# Shaping a minibinder's interface with Immunity protein 50

Target, Immunity protein 50: MKTIKFRNWELIVNDELTKLTYEKVEIGNADSCVCNECKNYSNYRENAFPEEIKNLFIEIGINYRKESEVTRYCKQNNGLHLYGGWFHFKGEFIGKNCEVPVRENSFTFELTKIEENFSIGFRNDNALSFFEDGKNLVQIEFETEIPWTIDKELEADLM

Starting binder, 92 residues: SKEEPVASLNVNLIYKSGEPVQVRVILFRRIDAGPDTPEDDRTRVLIHVNREMSRVIKNERELDEVLAELDQFGPAQKAELKEEVLEFIADN

This is the structural model for those sequences.
């Protein structure tokens, strides 16, 4: 267990268990999908995360190439494609919870902008977790805006 | 086409199997739509059920088509999801 200070959060992390868990994962969600949106994400993934976040994930034990989920939402006015996804670590957090209740059975996210094209949030959940035990997990929600970098003829225009 | 995200919603549902799931609903608005653009042409809603479904809808008819394809949910859960999505659209 180690304590990491990240902006206005304090993260209490089992970094050794987290790292071992990610080492057992073969590929991230985007690499297991054959659609063009996933191929675009996989092709650009190395540049989809700020250096601050890459460094944070190394400290936590997360491999940013191994997302539990990533989905393309839309093509924005500036030509960038908005993707959202998540990761997990074993531990706890103190600070803003990104969940904002809407109704009894629904909520929205309020993410924190790290850079112009990247936002992150923390909450307690285990959705599609790689961990054998779903207890004591922090779910890291992220949104990233990335360019279309594969064949232009294949560019998604779903939105 | 060019859109901007307007709002998001996560709906807590339960599969027929008894397992919990959060369905993600993302509302987008066309930036290039004028004031005379029909509603079906302005608003887009992404309905995302983990790795099982990701579908963009434009209106209630298309929402009903998506619900008909979600056999992993019973009628009560489909009704709950429909109500949440329609209220979400109305609120935004």
């Amino acid at each position: 267990m180690k304590t990491i200070k990240f902006r206005n959060w304090e993260l209490i992390v089992n970094d050794e268990l987290t790292k071992l868990t990610y080492e057992k994962v073969e590929i991230g969600n985007a690499d297991s999908c054959v659609c063009n949106e996933c191929k675009n994400y996989s092709n650009y993934r190395e540049n989809a995360f700020p250096e601050e976040i890459k460094n944070l994930f190394i400290e936590i034990g997360i491999n940013y190439r191994k997302e539990s989920e990533v989905t393309r939402y839309c093509k924005q006015n500036n030509g960038l494609h908005l993707y959202g996804g998540w990761f997990h670590f074993k531990g706890e957090f103190i600070g803003k919870n990104c969940e904002v209740p809407v109704r009894e059975n629904s909520f929205t996210f309020e993410l924190t902008k790290i850079e112009e094209n990247f936002s992150i949030g923390f909450r307690n959940d285990n959705a599609l977790s790689f961990f054998e035990d779903g207890k004591n997990l922090v779910q890291i929600e992220f949104e990233t805006e990335i360019p279309w970098t594969i064949d232009k003829e294949l560019e998604a225009d779903l939105m | 086409s060019k859109e901007e995200p307007v709002a998001s919603l996560n709906v807590n549902l339960i599969y027929k199997s008894g397992e919990p799931v959060q369905v993600r609903v993302i509302l987008f608005r066309r930036i290039d739509a004028g004031p005379d653009t029909p509603e079906d042409d302005r608003t887009r809603v992404l309905i995302h059920v983990n790795r099982e479904m990701s579908r963009v809808i434009k209106n209630e008819r298309e929402l009903d088509e998506v619900l008909a394809e979600l056999d992993q949910f019973g009628p009560a859960q489909k009704a709950e999801l429909k109500e949440e999505v329609l209220e979400f659209i109305a609120d935004n």

The site is mostly beta sheet. The target offers an aromatic surface made of Y73, W86, F107 and F109, with the charged residues E69, R103, R123, D125 and E141 around it and a tail ending in M159. The binder's first strand makes backbone hydrogen bonds with target N105 and F107, its next two strands lay side chains across the site, and its second helix reaches target R103.

All structures here are modeled, so read every effect on binding as a prediction rather than a measurement. Each mutant is built on the best design so far, and "position" always refers to the binder.

## The binder's sheet and its edges

The first mutant changes I to V at position 26 and L to V at position 46. The original residues sit on the second and third strands, both against target Y73. Predicted binding deteriorates sharply.

Binder V26 still reaches the tyrosine, but V46 has no lasting contact, and binder H48 loses its hydrogen bond to target T71. The shorter side chains probably cover the ring less well, though their separate costs are unknown.

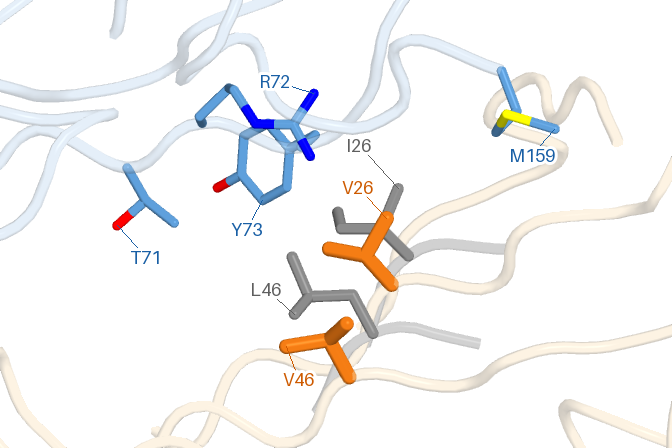
L to V at position 46 and I to V at position 26 near target T71 and Y73, with old side chains gray, new ones orange and target residues blue. Each close-up shows one of several predicted models, with close polar atoms joined by dashes; the text counts only contacts that most of the models share.

Next come E to L at position 3 and S to L at position 8, both on the first strand. Binder E3 pairs with the backbone of target K75, while S8 hydrogen-bonds to target T108. The modeled grip is much tighter than before, and this becomes the best design so far.

Binder L3 trades its backbone pairing for contact with target L158. L8 keeps a backbone bond to target T108 and adds contact with F109, while binder R24 gains a hydrogen bond to target Y73. Burying more nonpolar surface plausibly outweighs the lost polar bonds.

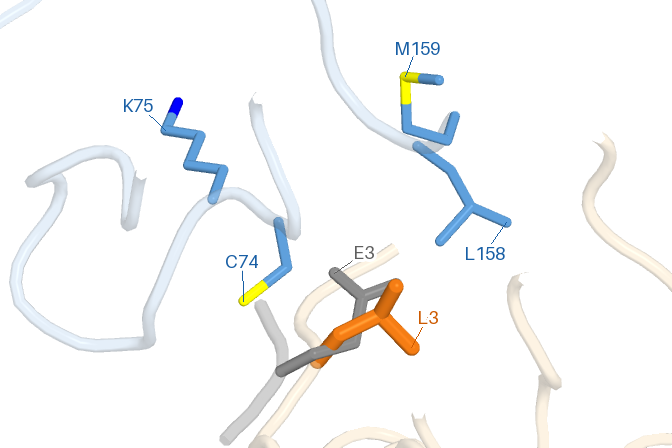
E to L at position 3, with target K75 and L158.

Now take S to N at position 1 and N to V at position 10. Binder S1 only grazes target D157; N10 pairs with the backbone of target F107 and lies against F107 and F109. The predicted call is no real effect on binding, so neither change is kept.

Binder N1 brushes target L158, V10 makes the same contacts as asparagine, and R24 loses its bond to target Y73. The changed residues seem to do much the same jobs as before.

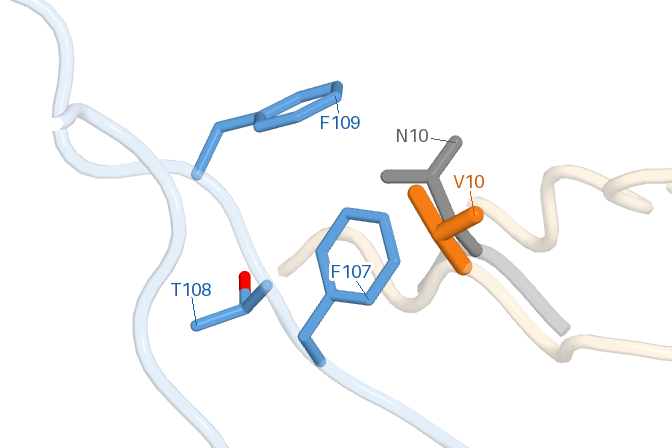
N to V at position 10, beside target F107 and F109.

Another mutant pairs N to T at position 12 with Q to W at position 22. Binder N12 makes a backbone bond to target N105, and Q22, on the second strand, touches target F107 and hydrogen-bonds to R123 and D125. With these changes, the complex is expected to be far less stable.

T12 keeps the backbone bond. W22 reaches target W86, F107, R123 and A127 and still bonds to D125, but the hydrogen bond to R123 is gone. Distant contacts shift too, with binder E83 replacing D91 in a salt bridge to target R103. The bulky ring may alter how the whole binder sits.

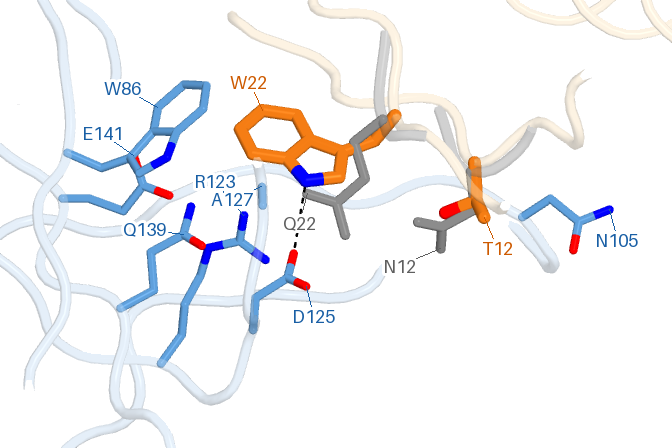
Q to W at position 22 and N to T at position 12, with target W86, N105, R123 and D125.

## The second helix and the neighboring strands

Here the changes are I to F at position 31, in a loop touching target N77, and E to V at position 84, on the second helix. Binder E84 forms a salt bridge with target R103 and a hydrogen bond with S106. Predicted recognition is poorer than in the best design so far.

F31 retains the loop contact, whereas V84 merely skims target N105. Valine can replace neither of the carboxylate's interactions, which is the likelier source of the loss.

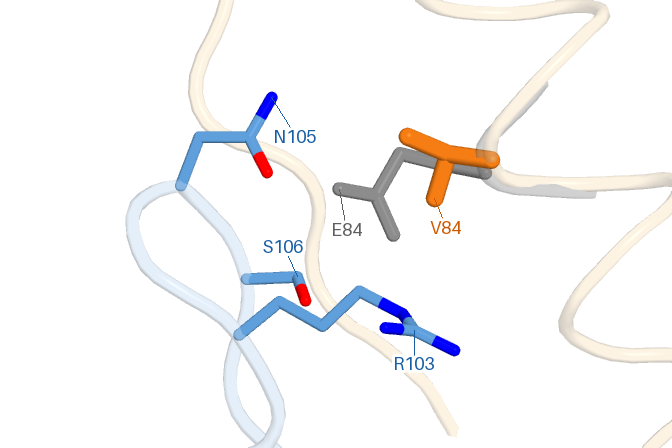
E to V at position 84, near target R103, N105 and S106.

The next mutant combines N to H at position 10 with I to V at position 26. The asparagine rests against target F107 and F109, the isoleucine against target Y73. Computed affinity sinks far below that of the best design so far.

Both replacements keep those partners, but binder R24 loses contact with target F109, and binder R51 with target N29. Valine at position 26 has now appeared in two large losses, which makes it suspect, although histidine could also be crowding R24.

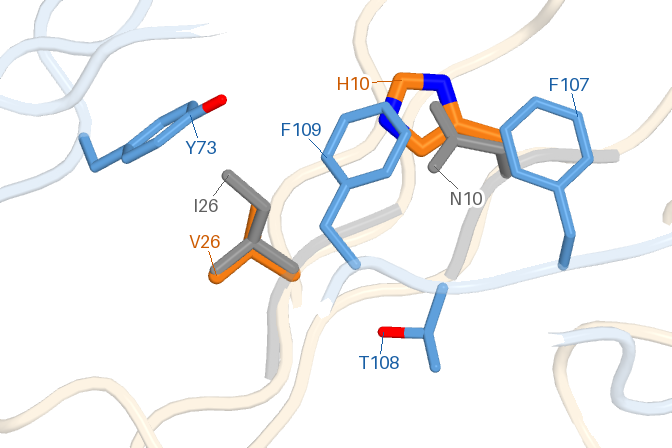
N to H at position 10 and I to V at position 26, with target Y73, F107 and F109.

Then come N to I at position 10, beside the same two phenylalanines, and V to W at position 56, where the fourth strand meets target M159. Binding deteriorates greatly in the prediction.

Both new residues keep the old contacts, and binder R24 loses its hydrogen bond to target Y73. That bond also disappears in an earlier neutral mutant, so the contacts do not explain a drop this large.

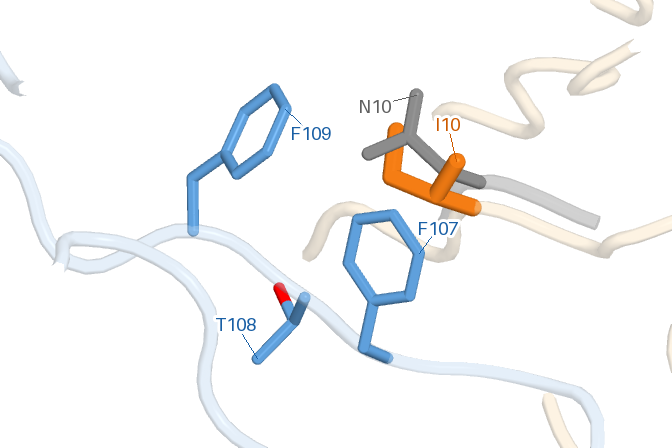
N to I at position 10, alongside target F107 and F109.

Consider L to F at position 3 with E to L at position 87. Binder L3 contacts target L158, while E87, on the second helix, hardly reaches target R103. The predicted grip is tighter than before, and both changes carry forward.

F3 now lies against target M159, and L87 against R103. Arginine has a hydrocarbon stem that leucine can cover while leaving the charged tip available to acidic residues. That may be the benefit, but the phenylalanine could contribute as well.

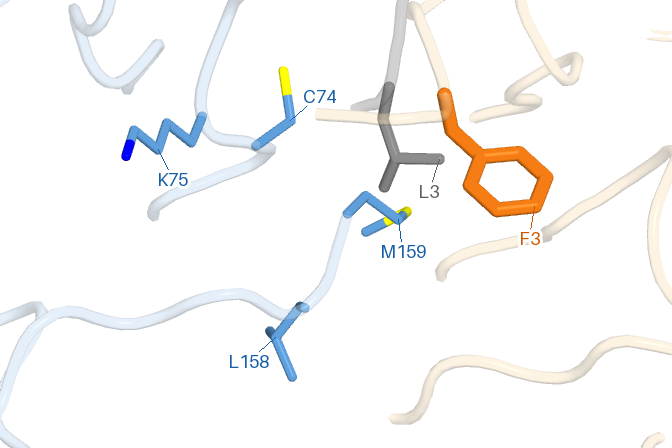
L to F at position 3, near target L158 and M159.

## Around the target's aromatic patch

This mutant changes L to F at position 9 and R to Y at position 24. Binder L9 nestles against target V102 and S106. Binder R24, on the second strand, contacts target Y73, W86 and F109, hydrogen-bonds to Y73 and forms a salt bridge with E141. The prediction is strongly reduced binding.

F9 only glances off target F107. Y24 still meets target W86 and F109 but loses both polar interactions. Those bonds may be worth more than relief from the like charge of nearby target R123, although position 9 clouds the comparison.

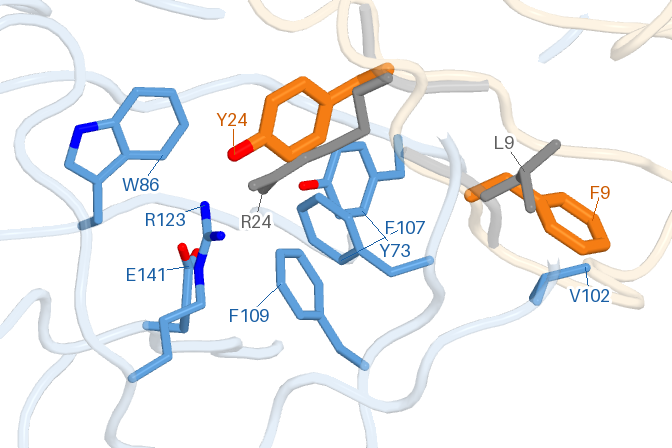
R to Y at position 24 and L to F at position 9, with target Y73, W86, V102, F109 and E141.

L to F at position 9 is then paired with R to I at position 44, on the third strand. The leucine touches target V102 and S106, the arginine target M159. If the binder takes both, the modeled complex is much less stable.

I44 holds on to the methionine, but F9 shifts to target S106 and T108, and binder F3 loses target M159. Both mutants with F9 give up target V102 and fare badly, suggesting that the ring fits this spot less well than leucine.

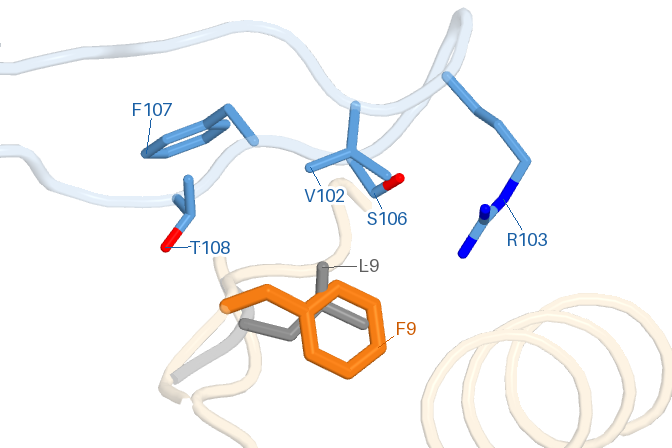
L to F at position 9, among target V102, S106 and T108.

Next are N to W at position 10, over target F107 and F109, and L to E at position 46, against target Y73. Modeled recognition is poorer than in the best design so far.

W10 keeps the existing contacts, while E46 scarcely reaches the tyrosine. Binder L8 also loses its contact with that ring, and R24 its hydrogen bond to it. A carboxylate is probably a poor substitute for leucine here, though the tryptophan may also disturb its neighbors.

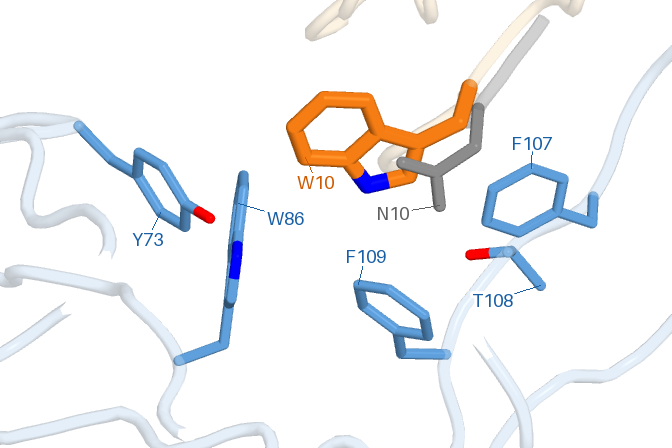
N to W at position 10, with target Y73, W86, F107 and F109.

N to V at position 10 returns, now with N to P at position 50. Binder N10 lies on target F107 and F109, and N50, in a loop, on target L128. Predicted affinity rises above that of the best design so far, so both changes are kept.

V10 preserves the contacts of asparagine. P50 meets target E69, and binder R51 takes over the contact with target L128. Since V10 appeared earlier in a neutral mutant, proline is the likelier contributor, perhaps by stiffening the loop in a useful shape.

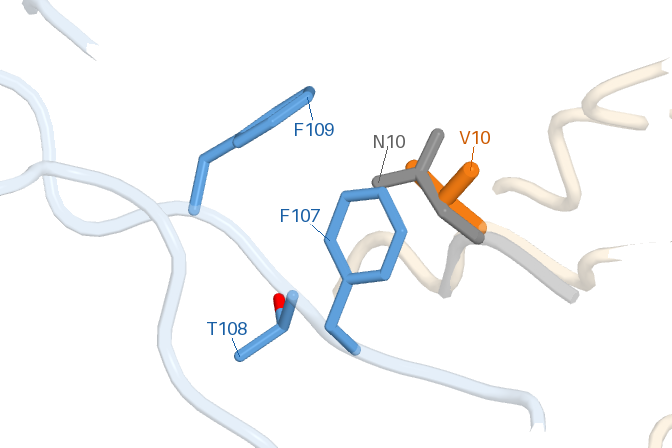
N to V at position 10, facing target F107, T108 and F109.

## The charged rim, the target's tail and the first strand

Now the changes are N to R at position 12 and Q to E at position 22. Binder N12 pairs with the backbone of target N105; Q22 touches target F107 and bonds to R123 and D125. Predicted binding remains comparable, and the pair is not kept.

R12 adds a salt bridge to target E99 but sits near positive R123. E22 bridges to target R123 but sits near negative D125. On this mixed surface, attraction and repulsion may roughly cancel.

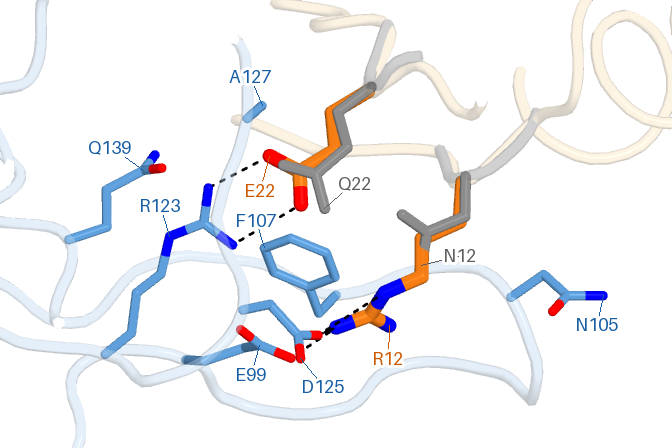
Q to E at position 22 and N to R at position 12, with target E99, R123 and D125.

By the target's tail, a mutant changes S to T at position 1 and R to W at position 44. In the best design so far, S1 hydrogen-bonds to target D157, and R44 lies along target M159 and bonds to its backbone. The computed grip is about as tight as before, so nothing carries forward.

Both new side chains touch target M159, and both hydrogen bonds go. Nonpolar contact may compensate, or these bonds may simply be worth little.

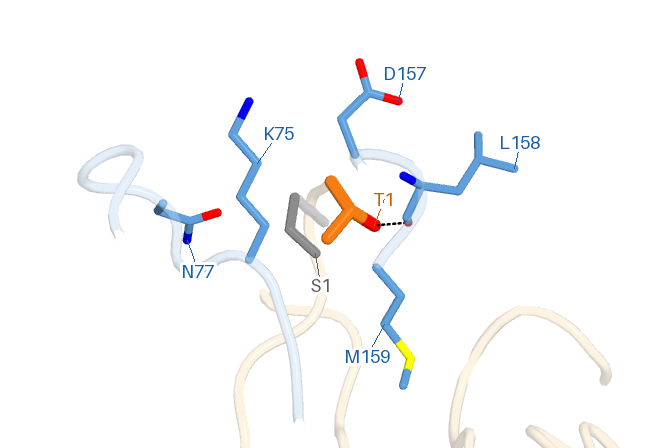
S to T at position 1, near target D157 and M159.

Next, S to M at position 1 accompanies V to N at position 10. The serine bonds to target D157, and the valine covers target F107 and F109. The predicted call is essentially unchanged binding, leaving the best design so far in place.

M1 finds no stable partner, N10 matches valine's contacts, and binder R44 loses its backbone bond to target M159. This supports the idea that bonds to the tail matter little and that position 10 accepts either residue.

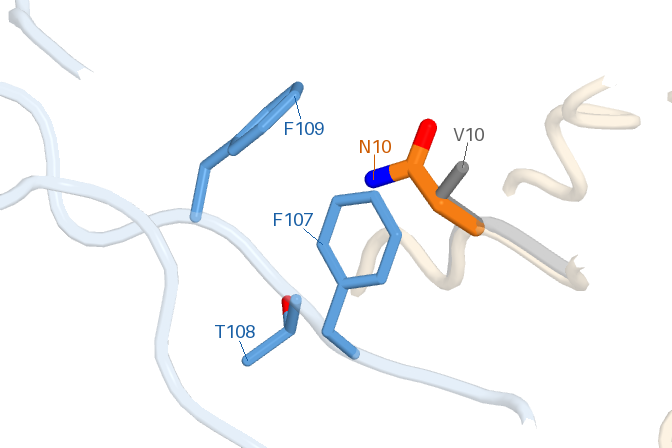
V to N at position 10, beside target F107 and F109.

Another pairing is V to E at position 10 with R to I at position 24. Binder V10 rests on target F107 and F109, while R24 engages target Y73, W86, F109 and E141. With both changes, the complex is predicted to be less stable.

E10 gains a salt bridge to target R123 but lies near acidic D125 and E141. I24 makes only faint contact with target Y73, and binder Q22 lets go of target F107 and R123. Adding an acid while removing arginine probably suits those target carboxylates poorly.

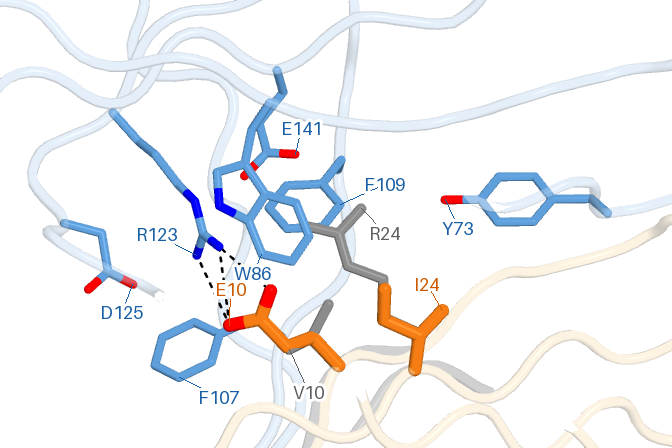
V to E at position 10 and R to I at position 24, with target Y73, R123, D125 and E141.

Take L to I at position 8 and F to L at position 28. Binder L8 touches target Y73 and F109 and makes a backbone bond to T108; F28, on the second strand, meets target C74 and M159. Predicted affinity stays about level, and neither change is kept.

Both replacements retain these partners. Binder E4 and P5 gain contacts with target N77 and L82, respectively, while hydrogen bonds to the tail are lost. Both positions appear to tolerate some variation in hydrophobic shape.

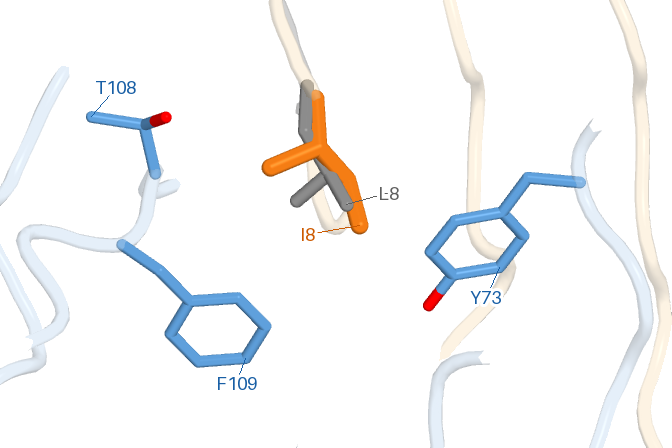
L to I at position 8, with target Y73, T108 and F109.

## The whole interface

The best design overall is: SKFEPVALLVVNLIYKSGEPVQVRVILFRRIDAGPDTPEDDRTRVLIHVPREMSRVIKNERELDEVLAELDQFGPAQKAELKEEVLLFIADN

Relative to the start, it carries E to F at position 3, S to L at position 8, N to V at position 10, N to P at position 50 and E to L at position 87. Its predicted binding is far better, and its interface is modeled with confidence.

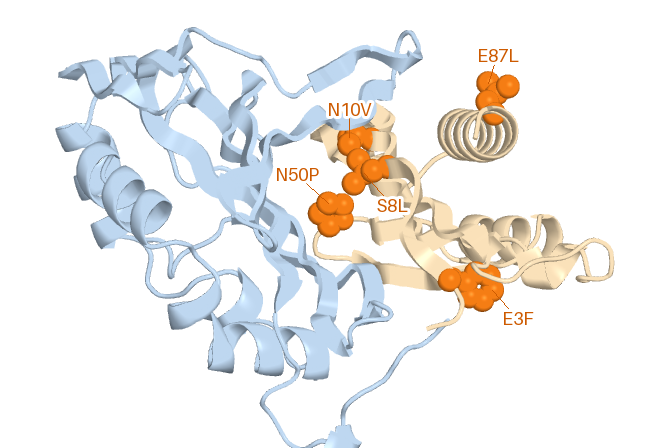
The final complex, with the target pale blue, the binder pale orange and side chains that differ from the start as orange spheres.

For this target, the predictions favor a first strand paired with the target's backbone and well-fitted hydrophobic side chains over its sheet. That means leucine or isoleucine at position 8, leucine at 9 and 46, and isoleucine at 26, with compact valine or asparagine at 10. They also favor polar partners for the target's charges: binder R24 for target E141, binder Q22 for target R123 and D125, and binder E84 and D91 for target R103, with L87 alongside. Proline at 50 and phenylalanine at 3 belong to favorable pairs, although F3 has no steady contact in the final model. Position 1 appears permissive.

The predictions argue against shortening the side chains over target Y73 or placing an acid there, against giving up binder R24 or E84, and against large rings at positions 9, 22 and possibly 56. Because every mutant carries two changes, these preferences for individual positions remain inferences.